# Nanobody mutants against S-adenosylmethionine tRNA ribosyltransferase

The target was bacterial S-adenosylmethionine tRNA ribosyltransferase, possibly a single domain of it.

Target sequence: MNDPRLKLKNAIRTLLDERGDGKTICPSEAARAAAGSDKRGDWEPLMPTVREAAVALAASGEIVITQQGEPVDGRTARGPIRLRRS

Starting nanobody, numbered sequentially: QVQLVESGGGLAQAGGSLRLSCAASGRTSDINNVAWFRQPPGKEREFVAAGSLLTDNTYYADSVKGRFTISRDNAKNTVYLQMNSLKPEDTAVYYCAAWVGIITTRSEDWTYWGQGTQVTVSS

Predicted structure:
Amino acid sequence: MNDPRLKLKNAIRTLLDERGDGKTICPSEAARAAAGSDKRGDWEPLMPTVREAAVALAASGEIVITQQGEPVDGRTARGPIRLRRS
Amino acid sequence: QVQLVESGGGLAQAGGSLRLSCAASGRTSDINNVAWFRQPPGKEREFVAAGSLLTDNTYYADSVKGRFTISRDNAKNTVYLQMNSLKPEDTAVYYCAAWVGIITTRSEDWTYWGQGTQVTVSS
């Protein structure tokens, strides 16, 4: 199985579960996990796909995409976002 | 739930080669990175090599760099460890491990483990 979008959706789910209820992650945490690396050049290319995965999870109601603690529309929000369980 | 099964271990002469396989089954979308660890006789488990299942990123312990190569076949859900120029100190039980997180050398970070395959290198 080599579907990057599914892997990144599952990375988001697992990282949020490990972080705990009410806590957030940034999208780069999922990118780093999938790349196996904290080196920017290794994970940064995955960021567009992580965003797509986050938008899909938010559309299904599994997560909330936030800025400064407030829910935002991940399709239109600009600037850094956070992800948390719904 | 991911199951990992190692194969390809056995007896080799010093200077010889072996290729280990790690076949993954189950919810393989739940893992991002695979590592090989080994446990030499009477010693603690130690990191050997690791690779991303999504990118080309690979990492090697200094003791195996240049001799061992990790690779994968995503269509077969299998990760390989090609071991060349084998030495008696490579004698160990080799374990495949996988998880969702980044590659680390700490065995306790990794979630899923195979049963291990014995590699014995005689002088």

All structures and binding outcomes here were computed, and none was measured.

## 1. Asp30Phe

The binder's Asp30, in CDR1, hydrogen-bonded to the target's helical Asn10. According to the prediction, Asp30Phe made the binder better at holding the target, and this mutant became the reference, the design to beat. The ring packed on Asn10, suggesting that covering this surface was worth more than the hydrogen bond.

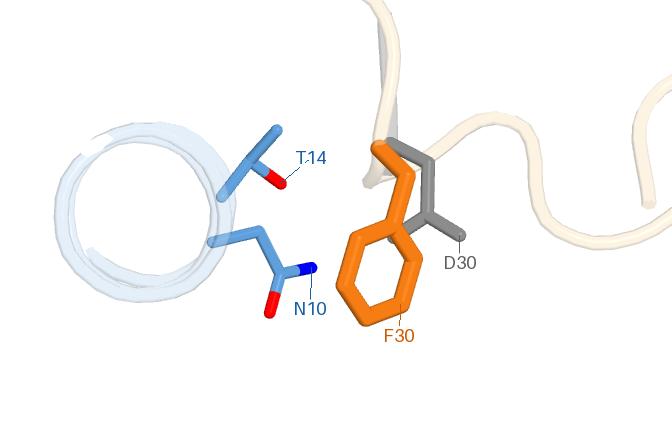
Asp30Phe beside target Asn10 and Thr14, with the old side chain gray, the new orange and target residues blue. Each close-up shows one of several predicted models, with close polar atoms joined by dashes; some don't hold up in repeat predictions, and the text doesn't count them.

## 2. Asn32Ile

Asn32 in CDR1 rested against target Ala33 and Ala34. Asn32Ile left an equally good predicted binder, and the reference stood. Isoleucine touched the same alanines, while CDR2 gained some contacts and lost others, perhaps to no net effect.

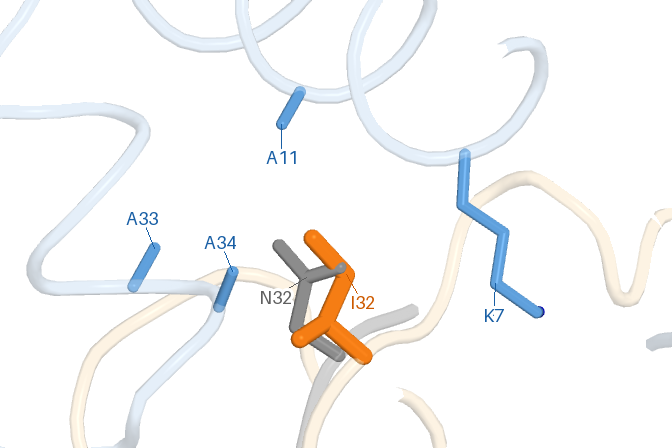
Asn32Ile with target Lys7, Ala11, Ala33 and Ala34.

## 3. Asn57Val

Asn57 in CDR2 hydrogen-bonded to the backbone of target Ala35. Carrying Asn57Val, the binder was probably stronger, and it became the reference. Valine packed on target Ser37 and Asp42, and the binder's Ile102 gained contacts with target Ser37 and Asp38. Closer packing there may have outweighed the hydrogen bonds lost from binder position 57 and Tyr59.

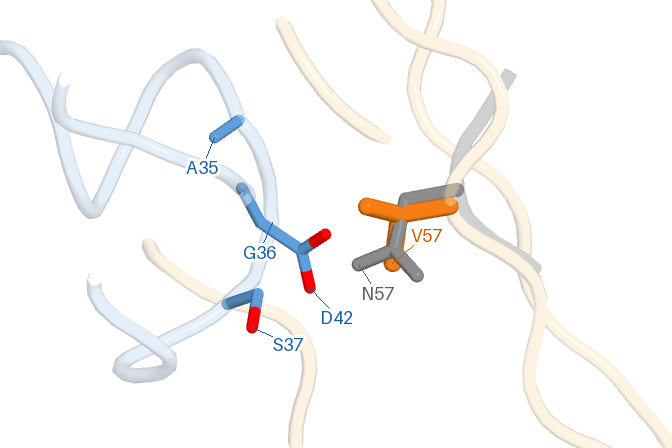
Asn57Val with target Ala35, Gly36, Ser37 and Asp42.

## 4. Phe30Ser and Asn32Ile

Phe30 covered target Asn10, and Asn32 touched target Ala34. Given both edits, the model expected greatly diminished binding, so neither was kept. No reliable pose emerged. Since Ile32 had been neutral in an earlier background, losing the ring was the likelier cause.

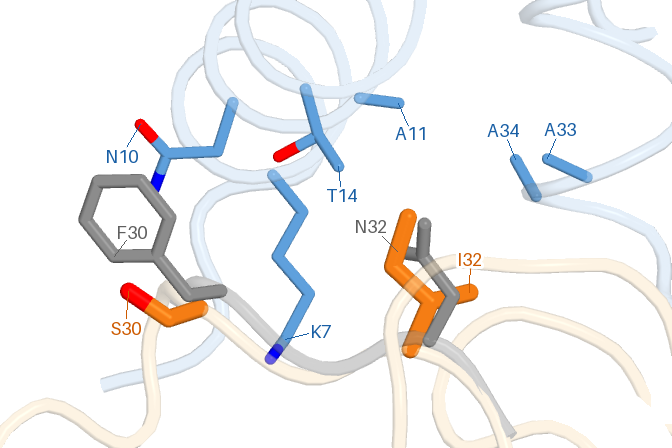
Phe30Ser and Asn32Ile near target Asn10 and Ala34.

## 5. Asn32Tyr and Leu53Tyr

Asn32 lay against target Ala34, and Leu53 in CDR2 against target Met1. The mutant's complex was likely far looser than the reference's, and it was discarded. Tyr32 reached target Lys7 and Ala11, while Tyr53 only grazed the target. The binder's Val100 lost target Ala11 and Thr14, possibly displaced by Tyr32.

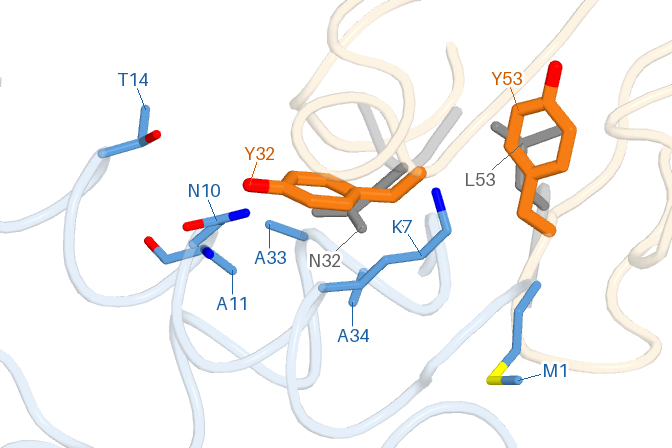
Asn32Tyr and Leu53Tyr near target Met1, Lys7, Ala11 and Ala34.

## 6. Phe30Leu and Asn32Ala

Phe30 and Asn32 contacted target Asn10 and Ala34, respectively. The prediction was that these edits made the binder worse at holding the target, and the reference stayed. Both new residues kept the same partners, so the contacts did not explain the decline.

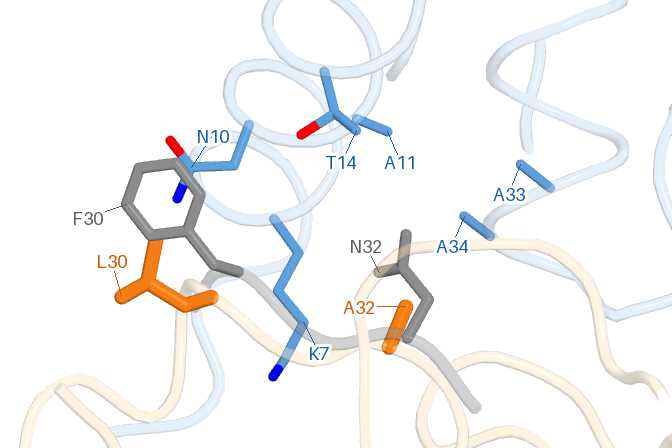
Phe30Leu and Asn32Ala near target Asn10 and Ala34.

## 7. Asn32Ser and Leu54Gln

Asn32 touched target Ala34, and Leu54 in CDR2 packed among target Pro4, Lys7 and Ala34. The pair left a much weaker predicted binder and was dropped. Ser32 scarcely reached the target, and Gln54 retained only Pro4. Polar side chains may have suited this largely nonpolar patch poorly, though neither edit was tested alone.

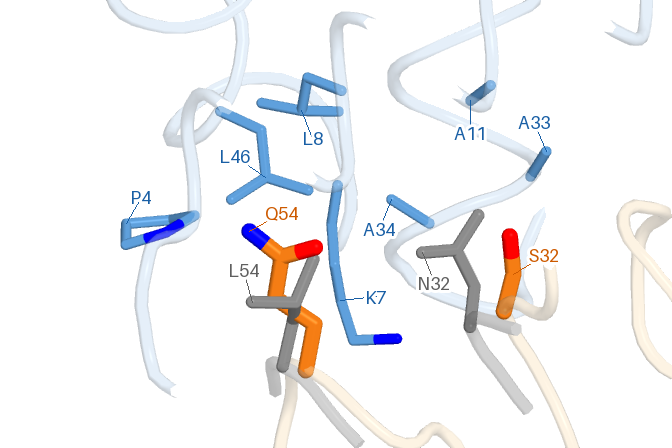
Asn32Ser and Leu54Gln near target Pro4, Lys7 and Ala34.

## 8. Ile31Phe and Ser52Gly

The backbone of Ile31 in CDR1 hydrogen-bonded to target Lys7, and Ser52 in CDR2 bonded to the backbone of target Ala34. With both edits, the binder was probably about as strong as the reference, which was retained. Phe31 kept its backbone bond and added target Met1, while Gly52 made no lasting contact. Gain and loss may have cancelled.

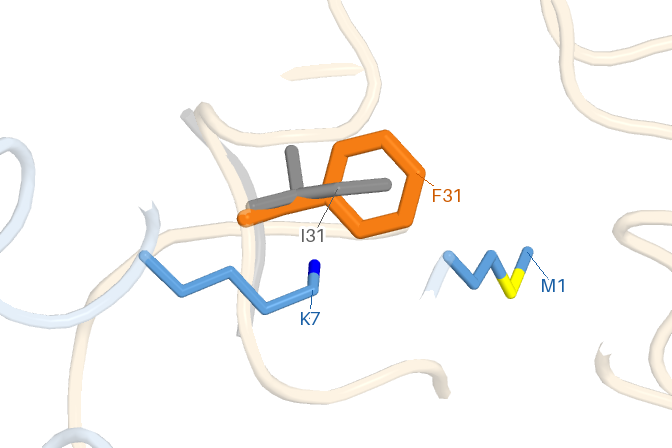
Ile31Phe with target Met1 and Lys7.

## 9. Thr55Val and Ile102Met

Thr55 in CDR2 packed on target Ala35 and hydrogen-bonded to its backbone. Ile102 in CDR3 lay along the target's Gly36–Asp38 loop. The model expected improved binding from the pair, making this mutant the reference. Val55 gave up the hydrogen bond but added target Leu46, and Met102 traded target Asp38 for Arg32 and Ala33. The broader packing at either position could have helped.

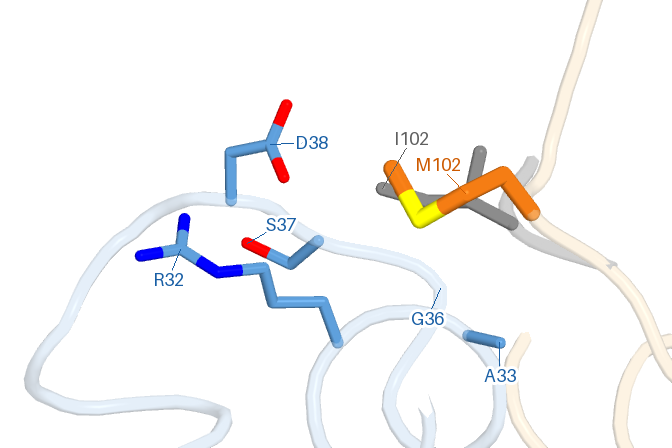
Ile102Met with target Arg32, Ala33 and Gly36 to Asp38.

## 10. Asn32Ala and Met102Leu

Asn32 touched target Ala34, while Met102 spanned target Arg32, Ala33, Gly36 and Ser37. The complex bearing these edits was likely tighter, and the mutant became the reference. Ala32 kept its partner, and Leu102 packed on target Arg32, Ser37 and Asp38. The binder's Gly101 gained a backbone-to-backbone hydrogen bond with target Ala33, although Ser52 and Tyr59 lost their bonds. CDR3 may have seated better, but neither edit could be credited alone.

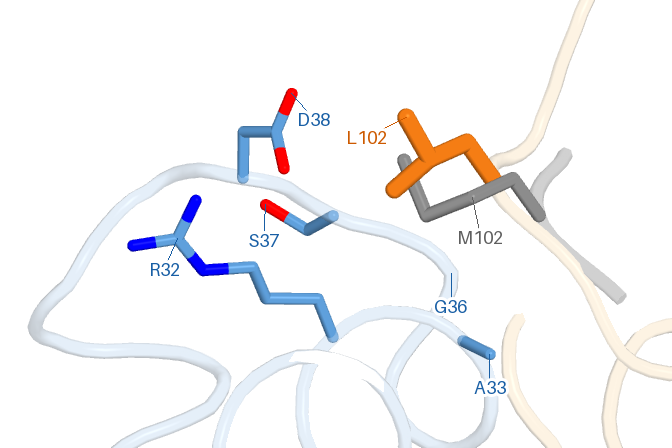
Met102Leu with target Arg32, Ala33 and Gly36 to Asp38.

## 11. Ser52Tyr and Val100Met

Ser52 only brushed target Ala34 and Ala35, whereas Val100 in CDR3 packed on target Ala11, Thr14 and Ala33. By the prediction, the edits made the binder far worse at holding the target, and both were rejected. The mutant had no dependable pose. Either larger side chain might have crowded the interface.

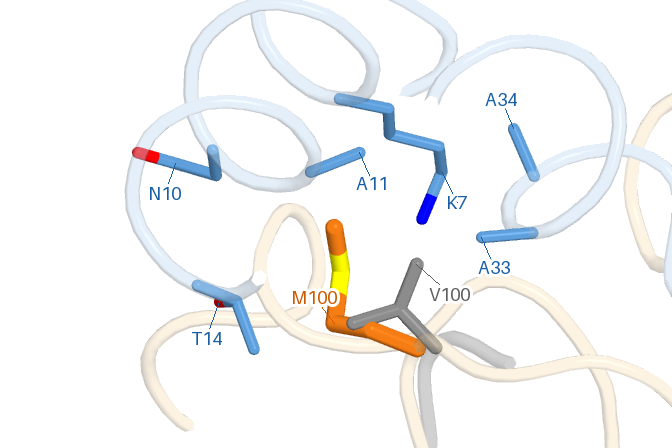
Val100Met laid onto the reference pose, near target Ala11, Thr14 and Ala33.

## 12. Ser29Tyr

Ser29 in CDR1 touched target Leu6 and hydrogen-bonded to target Asn10 through both backbone and side chain. Ser29Tyr left a far weaker predicted binder and was not kept. Tyrosine packed on both residues but preserved only the backbone bond, suggesting that serine's small size and well-placed hydroxyl mattered.

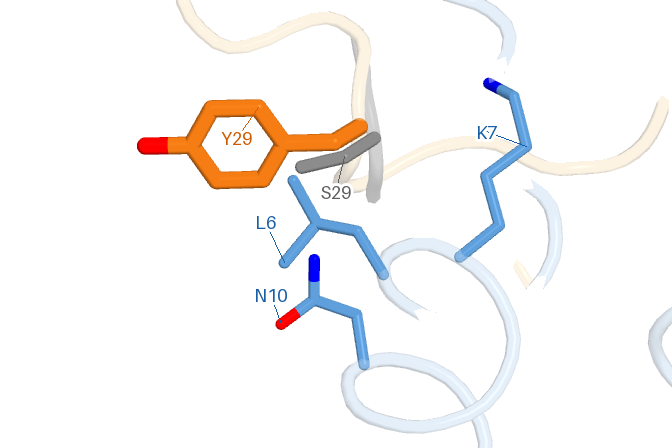
Ser29Tyr with target Leu6, Lys7 and Asn10.

## 13. Ser29Arg and Phe30Gly

Ser29 and Phe30 both engaged target Asn10, with Ser29 also touching target Leu6. Carrying these edits, the binder was probably much weaker than the reference, which remained. The model could not place it with confidence. Removing both the serine hydroxyl and the ring plausibly undid the hold on Asn10.

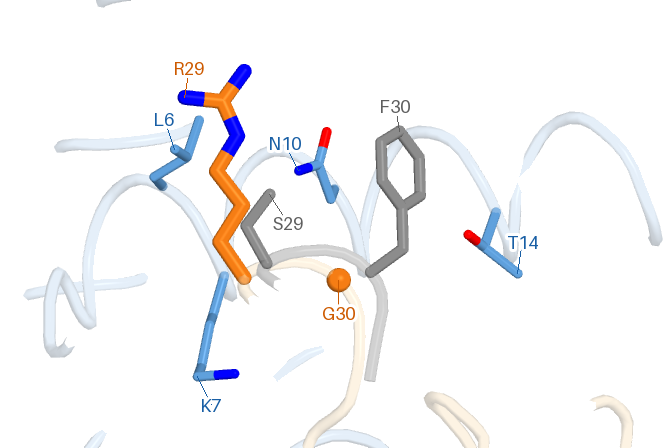
Ser29Arg and Phe30Gly laid onto the reference pose, near target Leu6 and Asn10.

## 14. Asn33Tyr and Ile103Tyr

Asn33 in CDR1 hydrogen-bonded to the backbone of target Ala33. Ile103 in CDR3 packed on target Gly36 and shared a backbone hydrogen bond with it. Given the two tyrosines, the model expected sharply diminished binding, and the mutant was set aside. No trustworthy pose resulted, perhaps because one or both rings lacked room so near the target's backbone.

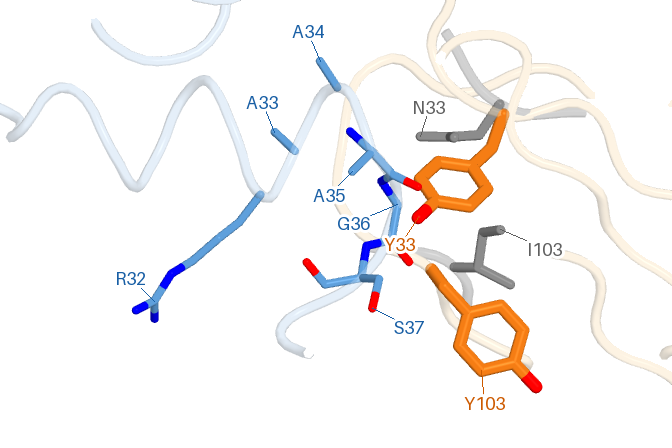
Asn33Tyr and Ile103Tyr laid onto the reference pose, near target Ala33 and Gly36.

## 15. Ala32Tyr

The binder's Ala32 rested on target Ala34. With Ala32Tyr, the complex was likely far looser, so alanine stayed. Tyrosine added packing and hydrogen bonds with target Lys7 and Ala11, but the binder's Val57 lost target Ser37, and Val100 again lost target Ala11 and Thr14. This single edit supported the inference from mutant 5 that the ring displaced more valuable packing.

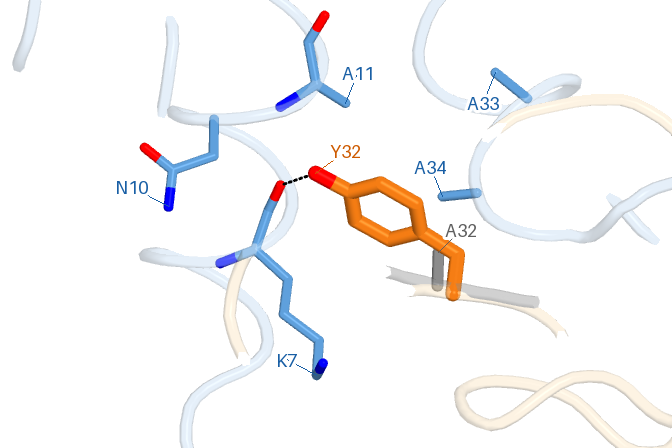
Ala32Tyr with target Lys7, Ala11 and Ala34.

## 16. Leu54Phe and Val57Ile

Leu54 contacted target Pro4, Lys7 and Ala34, and Val57 contacted target Ser37 and Asp42. The prediction had this mutant holding the target far worse, and the reference was unchanged. No convincing pose was found. Both edits added bulk while staying nonpolar, hinting at a size limit at one or both sites.

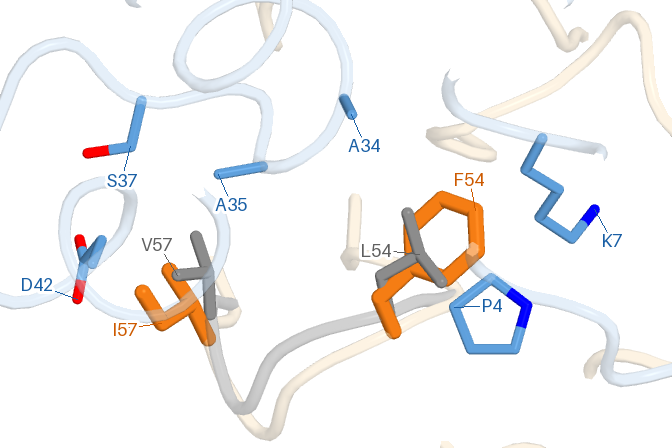
Leu54Phe and Val57Ile laid onto the reference pose, near target Pro4, Lys7, Ser37 and Asp42.

## The best design and what the target wants

Mutant 10 was the best overall, carrying Asp30Phe, Asn32Ala, Thr55Val, Asn57Val and Ile102Leu. It was predicted to bind far better than the starting nanobody, with a confidently modelled interface.

Final sequence: QVQLVESGGGLAQAGGSLRLSCAASGRTSFIANVAWFRQPPGKEREFVAAGSLLVDVTYYADSVKGRFTISRDNAKNTVYLQMNSLKPEDTAVYYCAAWVGLITTRSEDWTYWGQGTQVTVSS

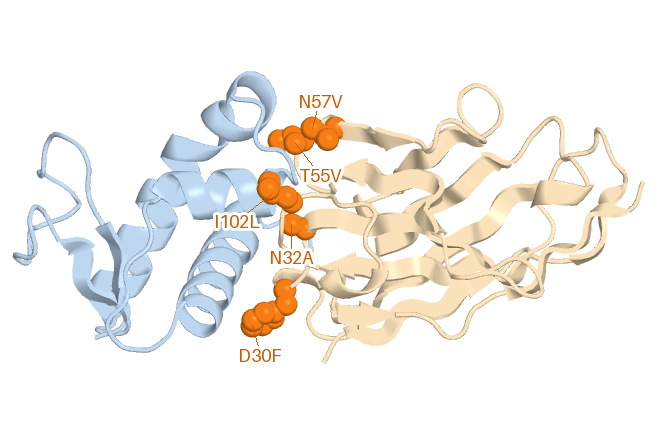
The final complex, with the target pale blue, the binder pale orange and side chains differing from the start as orange spheres.

In CDR1, the predictions favored a small hydrogen-bonding serine at 29 and an aromatic ring at 30, both against target Asn10. The backbones of binder Thr28 and Ile31 bonded to target Lys7, and binder Asn33 to the backbone of target Ala33. Position 32 accepted alanine, asparagine or isoleucine against target Ala34.

In CDR2 and CDR3, they favored modest aliphatic side chains: Leu54 on target Pro4, Lys7 and Ala34, Val55 on Ala35 and Leu46, and Val57 on Ser37 and Asp42. Binder Val100 covered target Ala11, Thr14 and Ala33, and binder Leu102 lay on target Arg32, Ser37 and Asp38, flanked by backbone hydrogen bonds from binder Gly101 and Ile103. Apart from Val57, the support for these choices came from paired edits or modelled contacts.

The predictions argued most clearly against tyrosine at binder positions 29 and 32. Paired edits also cautioned against replacing Phe30, making 54 polar, or adding bulk at 33, 52, 54, 57, 100 or 103. New contacts were not favored when they came at the cost of existing close packing.